# Nanobody replacements against a YkgJ family cysteine cluster protein

Target, a bacterial YkgJ family cysteine cluster protein: MFNKHSAKSGRKQAKRQKDEKREKNPCEKCIPAKCCMYFSIEIDEPEDEGDYDDLLWIIAHKDVEIYVNDDKWYLMVQTPCRFYDPVRGCLIYPRRPRICREHRLEECEFDEDYGFDLHFHSFEELDRYIRNNT

Starting nanobody, numbered sequentially along the chain: EVQLVESGGGQVETGGSLRLSCQASGSIYSPVYMAWFRQRPGKEREFVATIIGSGGTITYGSSVKGRFTISRDNAKSTVYLQMNSLKPEDTAVYYCYALLGFRDSWGQGTQVTVSS

Backbone model:
């Protein structure tokens, strides 16, 4: 799954005008480069106590968060991309993986309107949610 | 919610030193990205230094490399900027930035003035 806002719309590449042809390395201007500091993976929605317990085990680990967007559940790992350079941007820009090539600059700057349905930053937050909703 | 508070700004002569501090409050996690930016008079905000990831990878802007040192104390949720060999061109409002999960925060800024 692509980043938190574009997972369902990863095929938007064709709607861009000729930005690709003028694009030198827009990641050089994306400071701070939020999308290079994490990745997310869609996970199954928890349905029973065992599923929630598994999520508690996962979020007990550092640098892991869980969020829900458009009724889909995601595991997020906070980890910087090894090819990101704060001065030069993406060091492998012409050879970026497909998910990065389809990502637009506006999406890299992360929308300030933080519209996740749910977001758990910690074990305690998820545990509290489970207790309040079970 | 993370709030960032900068301190340590002030006025100093060319060649002098200052140490900026930025303390994060309301957070129990180490931000994945902590950085200093600055805005010189009449200019856009520009990158100064960053410390990224749990391994603490550090990068400097070319105009400050060799003169400035970024560091952090994870136990105090604080990032520092040691500024040595200051020049009048370093006069700016210095801003702390942190990215924690999907949420970012900017500090209020602290003025640094380097006199001739």
């Amino acid at each position: 799954m692509f980043n938190k806002h574009s997972a369902k719309s990863g095929r938007k590449q064709a709607k861009r005008q000729k930005d690709e042809k003028r694009e030198k390395n827009p990641c050089e201007k994306c400071i701070p480069a939020k999308c290079c500091m994490y990745f997310s993976i869609e996970i199954d929605e928890p349905e029973d106590e065992g599923d929630y317990d598994d999520l508690l085990w996962i979020i007990a680990h550092k640098d892991v968060e869980i969020y829900v967007n458009d009724d889909k559940w995601y595991l997020m790992v906070q980890t910087p991309c090894r090819f990101y350079d704060p001065v030069r941007g993406c060091l492998i820009y012409p050879r970026r993986p497909r998910i990065c090539r389809e990502h637009r600059l506006e999406e890299c700057e992360f929308d300030e309107d933080y519209g996740f349905d749910l977001h758990f930053h910690s074990f305690e937050e998820l545990d509290r949610y489970i207790r309040n909703n079970t | 919610e993370v709030q960032l508070v900068e301190s340590g700004g002030g006025q100093v002569e060319t060649g002098g030193s200052l140490r900026l501090s930025c303390q994060a409050s309301g957070s129990i996690y180490s931000p994945v990205y902590m950085a200093w930016f600055r805005q010189r008079p009449g200019k856009e905000r520009e990158f100064v230094a960053t410390i990224i990831g749990s391994g603490g990878t550090i990068t400097y802007g070319s105009s400050v490399k060799g003169r400035f040192t970024i560091s952090r104390d994870n136990a105090k949720s604080t990032v520092y900027l040691q500024m040595n060999s200051l020049k009048p061109e370093d006069t700016a409002v210095y801003y702390c930035y942190a990215l924690l999960g999907f949420r970012d925060s900017w500090g209020q800024g602290t003025q640094v003035t380097v006199s001739s």

All structures and binding effects described here were computed, and none was measured in a laboratory.

## Contacts across the CDR loops

The first design combined V32T, I52L, L99I and G101Y. Binder V32, I52 and L99 had all rested against target M37, and the G101 backbone had hydrogen-bonded to target Q78. The predicted call was far worse than the start. No reliable binding pose emerged, and no single replacement could be blamed.

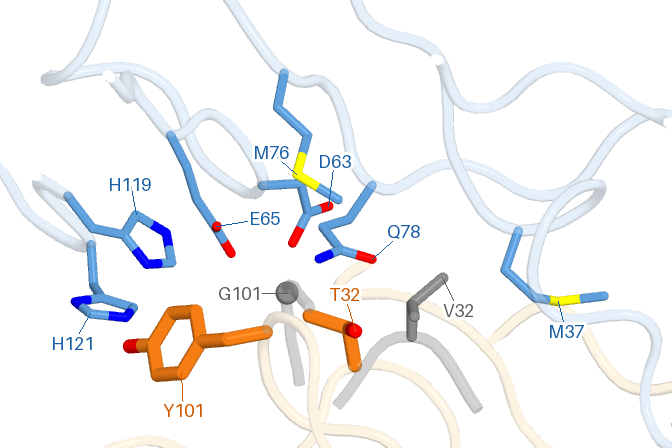
G101Y and V32T near target M37, E65 and Q78, with old side chains gray, new ones orange and target residues blue. Only one of the repeated predictions is pictured each time, with dashes for its possible hydrogen bonds; some don't hold up in repeat predictions, and the text doesn't count them.

Y29F, G53R, L99G and F102Y altered residues that had met target S122, P80 (faintly), K34 and M37, and an aromatic-rich patch around Y38, respectively. With them, the binder was predicted to bind far less tightly than the start. Its placement was uncertain; removing the L99 side chain may have left a gap.

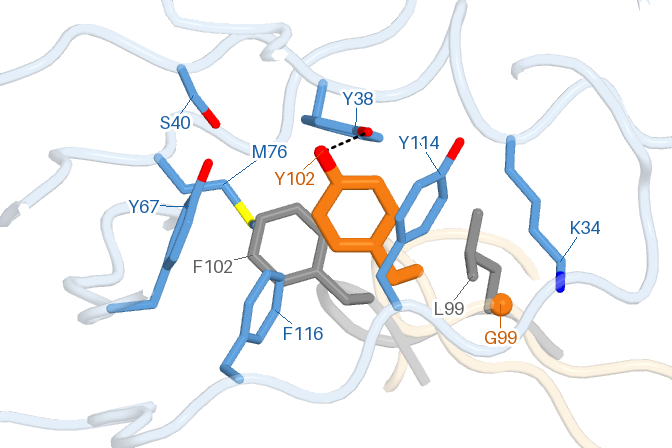
F102Y and L99G near target K34, Y38, Y67 and F116.

Y33F removed the hydroxyl from a CDR1 ring lying against target P32 and M37. This raised predicted affinity, giving the best design so far. F33 kept both contacts, suggesting that these nonpolar neighbours suited a ring with no polar group to bury.

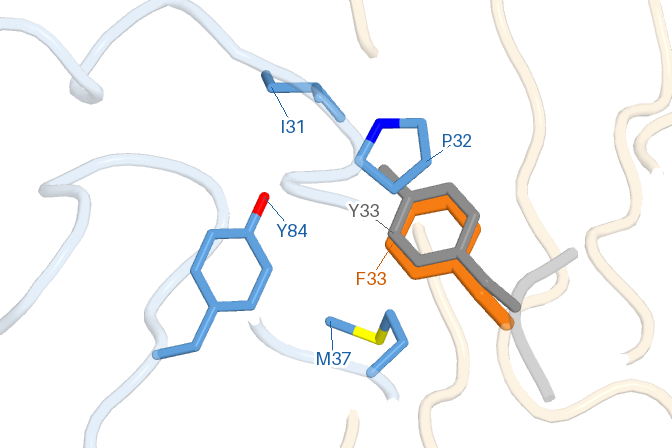
Y33F beside target I31, P32, M37 and Y84.

Next came T50V, T59I, L99P and D104F. Both threonines had touched target P86, L99 had met target K34 and M37, and D104 had formed a salt bridge with that lysine. The computed call was far worse than the best design so far. The pose became unreliable, possibly because proline distorted CDR3 or phenylalanine removed the charge pairing.

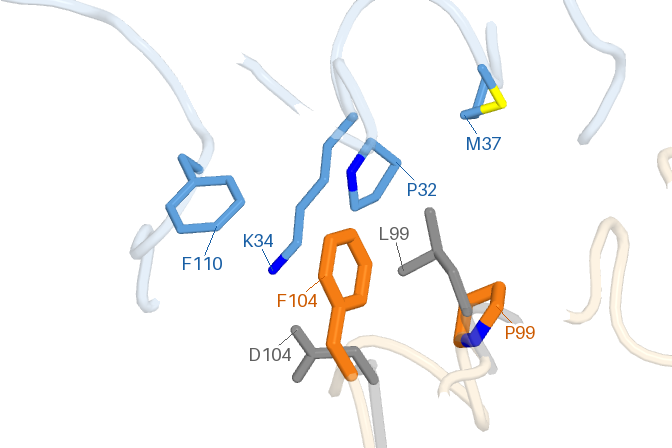
D104F and L99P laid onto the earlier design's pose, near target P32, K34 and M37.

L99V, G101A, R103Y and D104L all fell in CDR3, where the old residues had contacted target K34, M37, Q78 and H121. With this set, the binder was expected to bind much less tightly. No dependable complex was obtained, and the effects of changing L99, G101 and the D104 charge could not be separated.

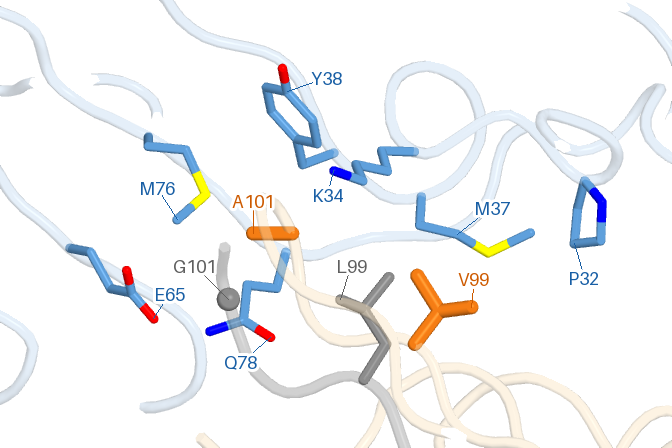
G101A and L99V near target K34, M37, E65 and Q78.

L100V shortened a CDR3 side chain that had only grazed target Q78. It increased modelled affinity and was carried forward. V100 grazed Q78 too, so the contacts did not explain the gain.

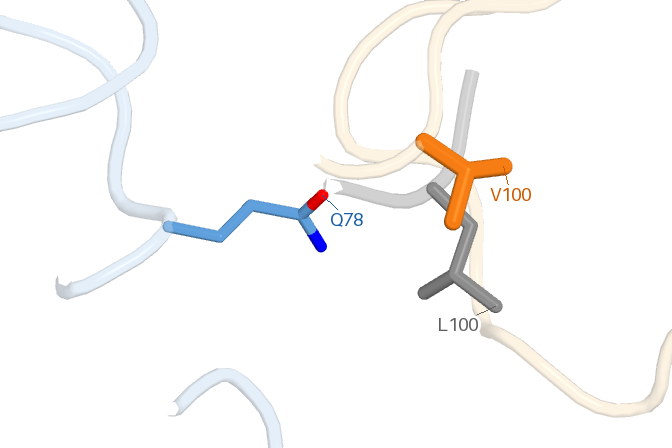
L100V beside target Q78.

## The target's P86 loop and aromatic patch

T50Y enlarged a CDR2 residue that had sat against target P86. The predicted call was far worse than the best design so far. Y50 still touched P86, but binder I52 lost that contact and binder S30 lost its backbone hydrogen bond to target Q78. The bulky ring probably shifted the binder.

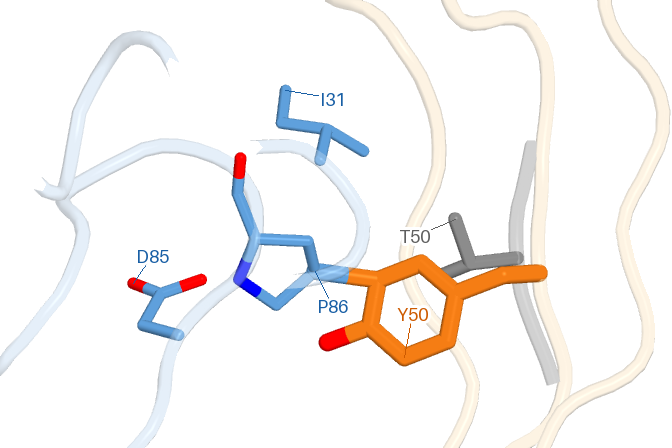
T50Y near target I31, D85 and P86.

G101S and F102W changed the glycine bonded to target Q78 and the ring lying among target Y38, Y67, M76, Y114, F116 and H119. With both, the binder was predicted to bind less tightly. Binder S101 hydrogen-bonded to target E65 instead, and Y29 to target E125, but W102 lost target Y67 and H119. Binder S30 also lost target Q78, and V32 lost target P80. The new polar contacts apparently did not offset a poorer fit.

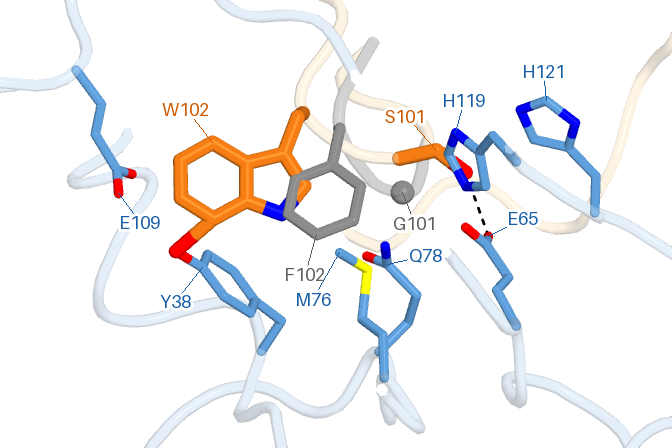
F102W and G101S near target Y38, E65, M76 and Q78.

## CDR1 and its neighbours

Y29N was paired with M34E. Binder Y29 had leaned on target H121 and hydrogen-bonded to its backbone, while M34 had no persistent contact. The pair raised predicted affinity and became the best design so far. N29 brushed target K62 through E65, Q78 and H121, E34 stayed out of contact, and binder V32 gained target T79. A smaller residue 29 may have let CDR1 settle, although neither replacement was tested alone.

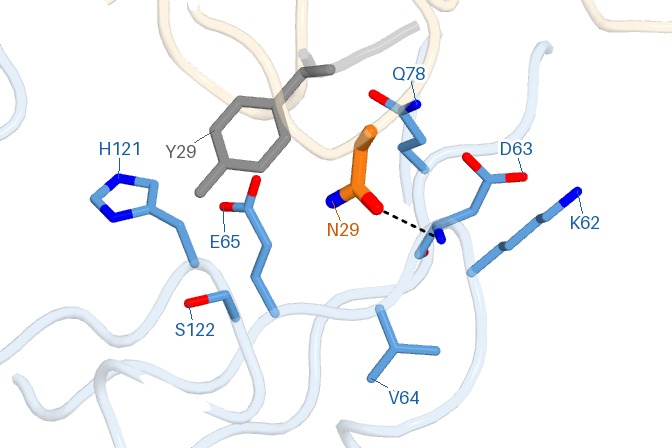
Y29N near target K62, D63, E65, Q78 and H121.

N29Y, V32S, F33Y and S54T followed. N29 had made only light contacts and S54 no lasting ones, while V32 had met target M37 and Q78 through P80, and F33 target I31, P32 and M37. The computed call was far worse. Binder S32 kept only target Q78, Y33 lost target I31, Y29 had no steady partner and T54 skimmed target D63. Reduced nonpolar packing was a plausible cause.

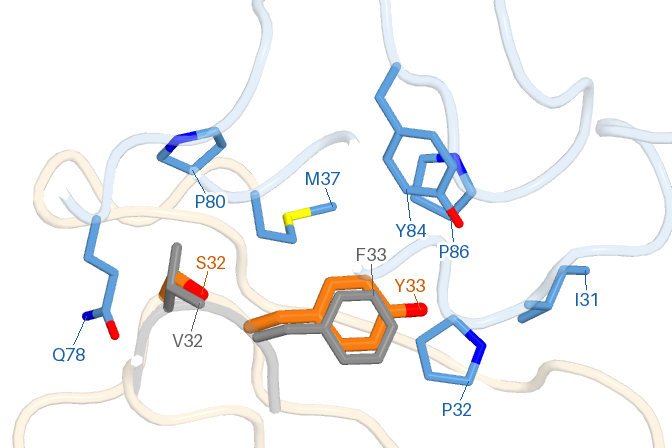
F33Y and V32S near target I31, P32, M37 and Q78.

Another design joined I28S, E34Y, G55D and R103S. Binder I28 had touched target S122, R103 had hydrogen-bonded to target H121, and the other two had no stable contacts. With these, the binder was expected to bind more tightly, and all four were retained. S28 only brushed target H121 and S122, and the other new residues stayed clear. Binder N29 now lay against target D63, while F47 lost target P86. Trimming side chains near H121 may have helped CDR1 seat, but no replacement was isolated.

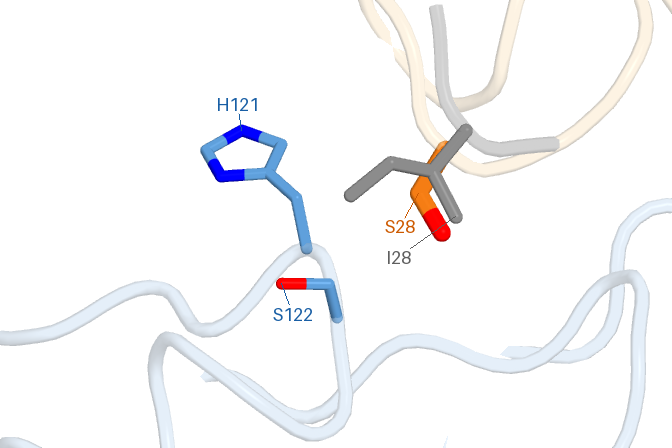
I28S beside target H121 and S122.

S28Q, F33Y, T59I and L99P changed a peripheral serine, the ring against target P32, a contact with target P86, and the leucine against target K34 and M37. They sharply lowered predicted affinity relative to the best design so far. As with every earlier change to L99, no trustworthy pose was found.

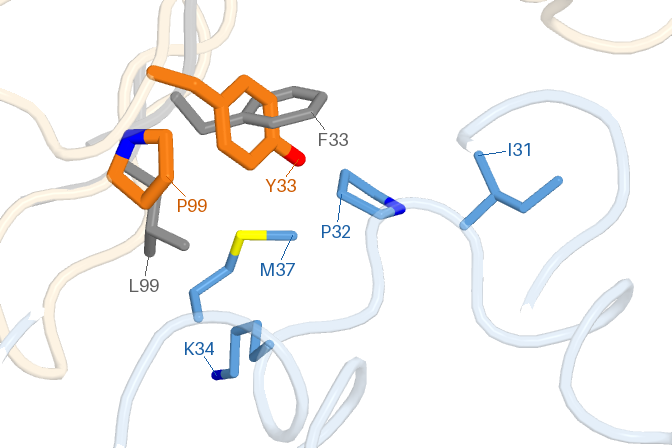
F33Y and L99P near target I31, P32, K34 and M37.

P31D replaced a CDR1 proline in marginal contact with target Q78. The predicted call was far worse. The D31 backbone hydrogen-bonded to target D63 and binder F47 regained target P86, but binder N29 lost its packing and hydrogen bond with D63, and S30 its bond to target Q78. Proline's rigidity had probably held the loop in register.

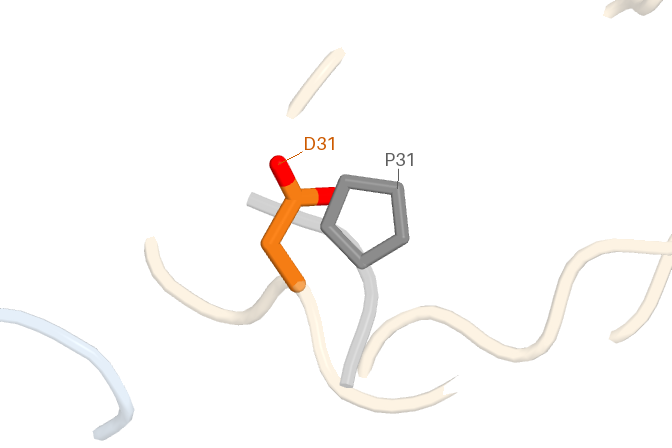
P31D, with no target residue close enough to be drawn.

N29S, S30T, F33Y and V100T altered residues that had hydrogen-bonded to target D63 and Q78, covered target I31, P32 and M37, and grazed target Q78, respectively. With them, the binder was modelled as binding far less tightly. Both hydrogen bonds disappeared, Y33 lost target I31, and binder I52 lost target M37 and P86. Small changes in CDR1 seemed to unsettle the wider interface.

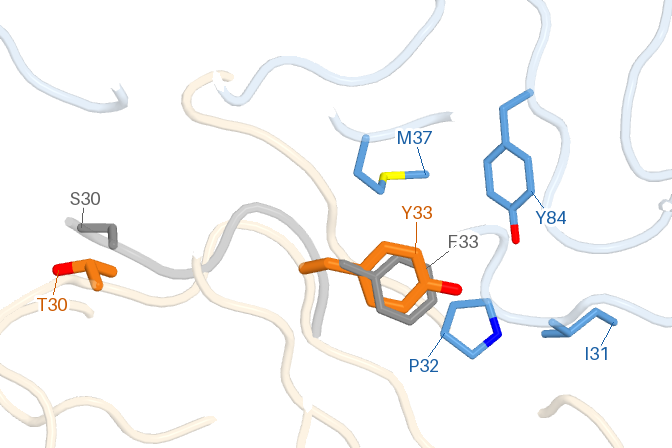
F33Y and S30T, shown with target I31, P32, M37 and Y84.

S28R and F33Y changed the serine near target H121 and S122 and the ring over target I31, P32 and M37. They lowered predicted affinity. R28 formed a salt bridge with target E124, and Y33 exchanged target I31 for Y84, while binder N29, V32 and I52 each lost packing. The peripheral charge pair apparently could not compensate.

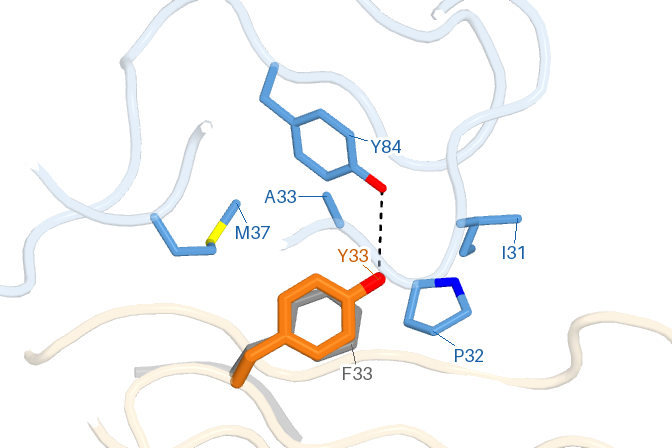
F33Y among target I31, P32, M37 and Y84.

## CDR3 and CDR1 around target Q78

G101D added an acidic side chain where the binder backbone had bonded to target Q78. The computed call was far worse than the best design so far. D101 touched target H121 but lost the Q78 bond and approached target E65, while binder N29 lost target D63. Charge repulsion probably contributed, though the losses in designs with tyrosine, alanine or serine here suggested a broader need for glycine.

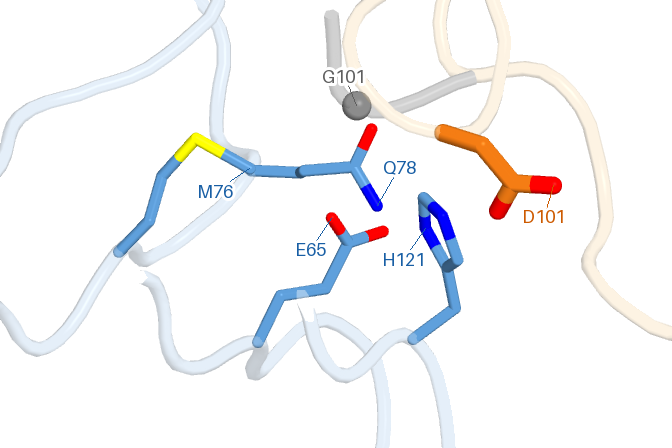
G101D near target E65, M76, Q78 and H121.

S28R, S30A, I52T and F102Y came together. S28 had been peripheral, S30 had bonded to target Q78, I52 had spanned target M37, P80, Y84 and P86, and F102 had occupied the aromatic patch. With this set, the binder was predicted to bind much less tightly. R28 paired with target E125, but A30 lost contact, T52 kept only target P80, and Y102 gave up target Y67 and Y114 while reaching H119. Lost hydrophobic coverage likely contributed.

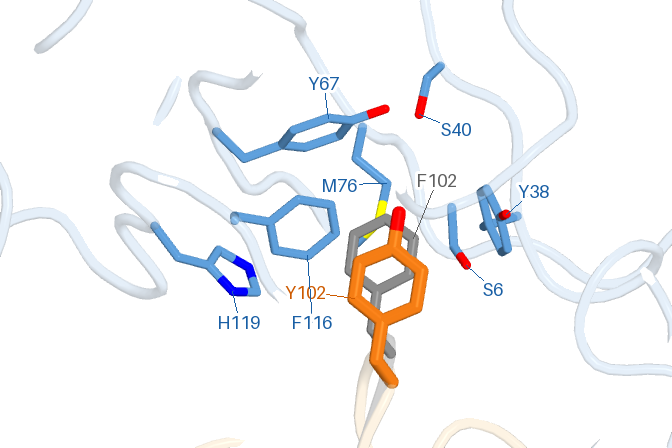
F102Y among target Y38, Y67, M76, F116 and H119.

S28V, N29S, F33Y and S103R changed the serine near target H121, the asparagine bonded to target D63, the ring over target I31, P32 and M37, and a noncontacting CDR3 serine. They greatly reduced expected affinity. V28 met target H121 and R103 grazed target E112, but S29 lost target D63, binder Y33 and F47 lost target I31, and I52 lost target M37. Those losses probably outweighed the added edge contacts.

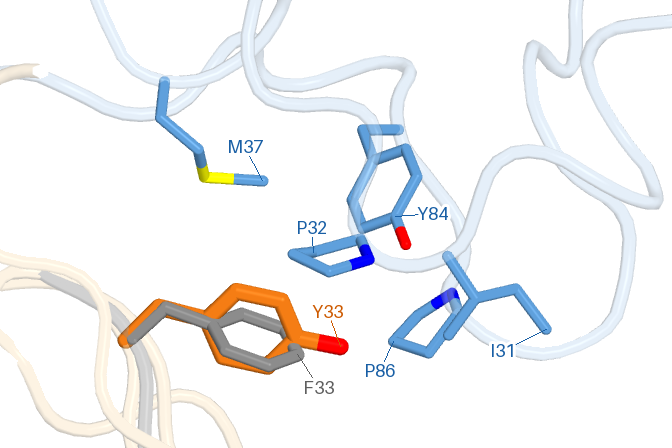
F33Y near target I31, P32, M37, Y84 and P86.

## The whole interface

The best design overall carried I28S, Y29N, Y33F, M34Y, G55D, L100V and R103S. It was predicted to bind far better than the start, with a confidently modelled interface.

Its sequence was: EVQLVESGGGQVETGGSLRLSCQASGSSNSPVFYAWFRQRPGKEREFVATIIGSDGTITYGSSVKGRFTISRDNAKSTVYLQMNSLKPEDTAVYYCYALVGFSDSWGQGTQVTVSS

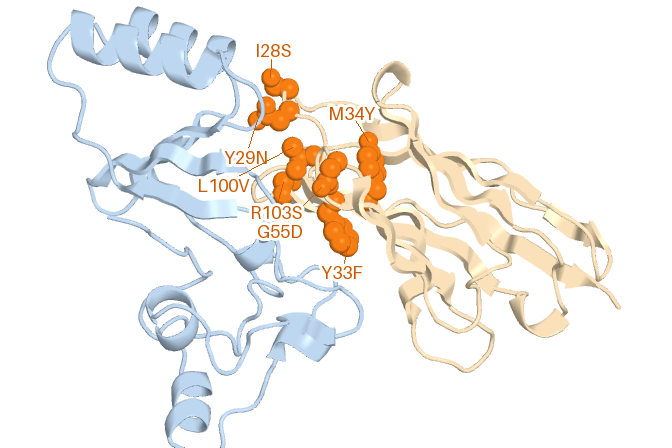
The final complex, with the target pale blue, the binder pale orange and side chains differing from the start as orange spheres.

The predictions favored nonpolar coverage of target I31, P32, M37 and the P80 to P86 loop, supplied by binder V32, F33, I52 and L99 and supported by F37, F47, Y97 and the compact T50 and T59. Phenylalanine at 33 had the most direct support, since it helped alone and every design restoring tyrosine fared worse. Binder F102 suited the target's aromatic patch, and L99 and acidic D104 suited target K34, although these three were only changed in combination.

Around target D63 and Q78, the predictions favored preserved loop geometry: binder N29 bonding to the D63 backbone, the S30 and G101 backbones bonding to Q78, proline at 31 and valine at 100. Small serines at 28 and 103 were compatible with the best fit. The predictions disfavored a bulky ring at 50, aspartate at 31 or 101, and peripheral salt bridges gained at the expense of central packing.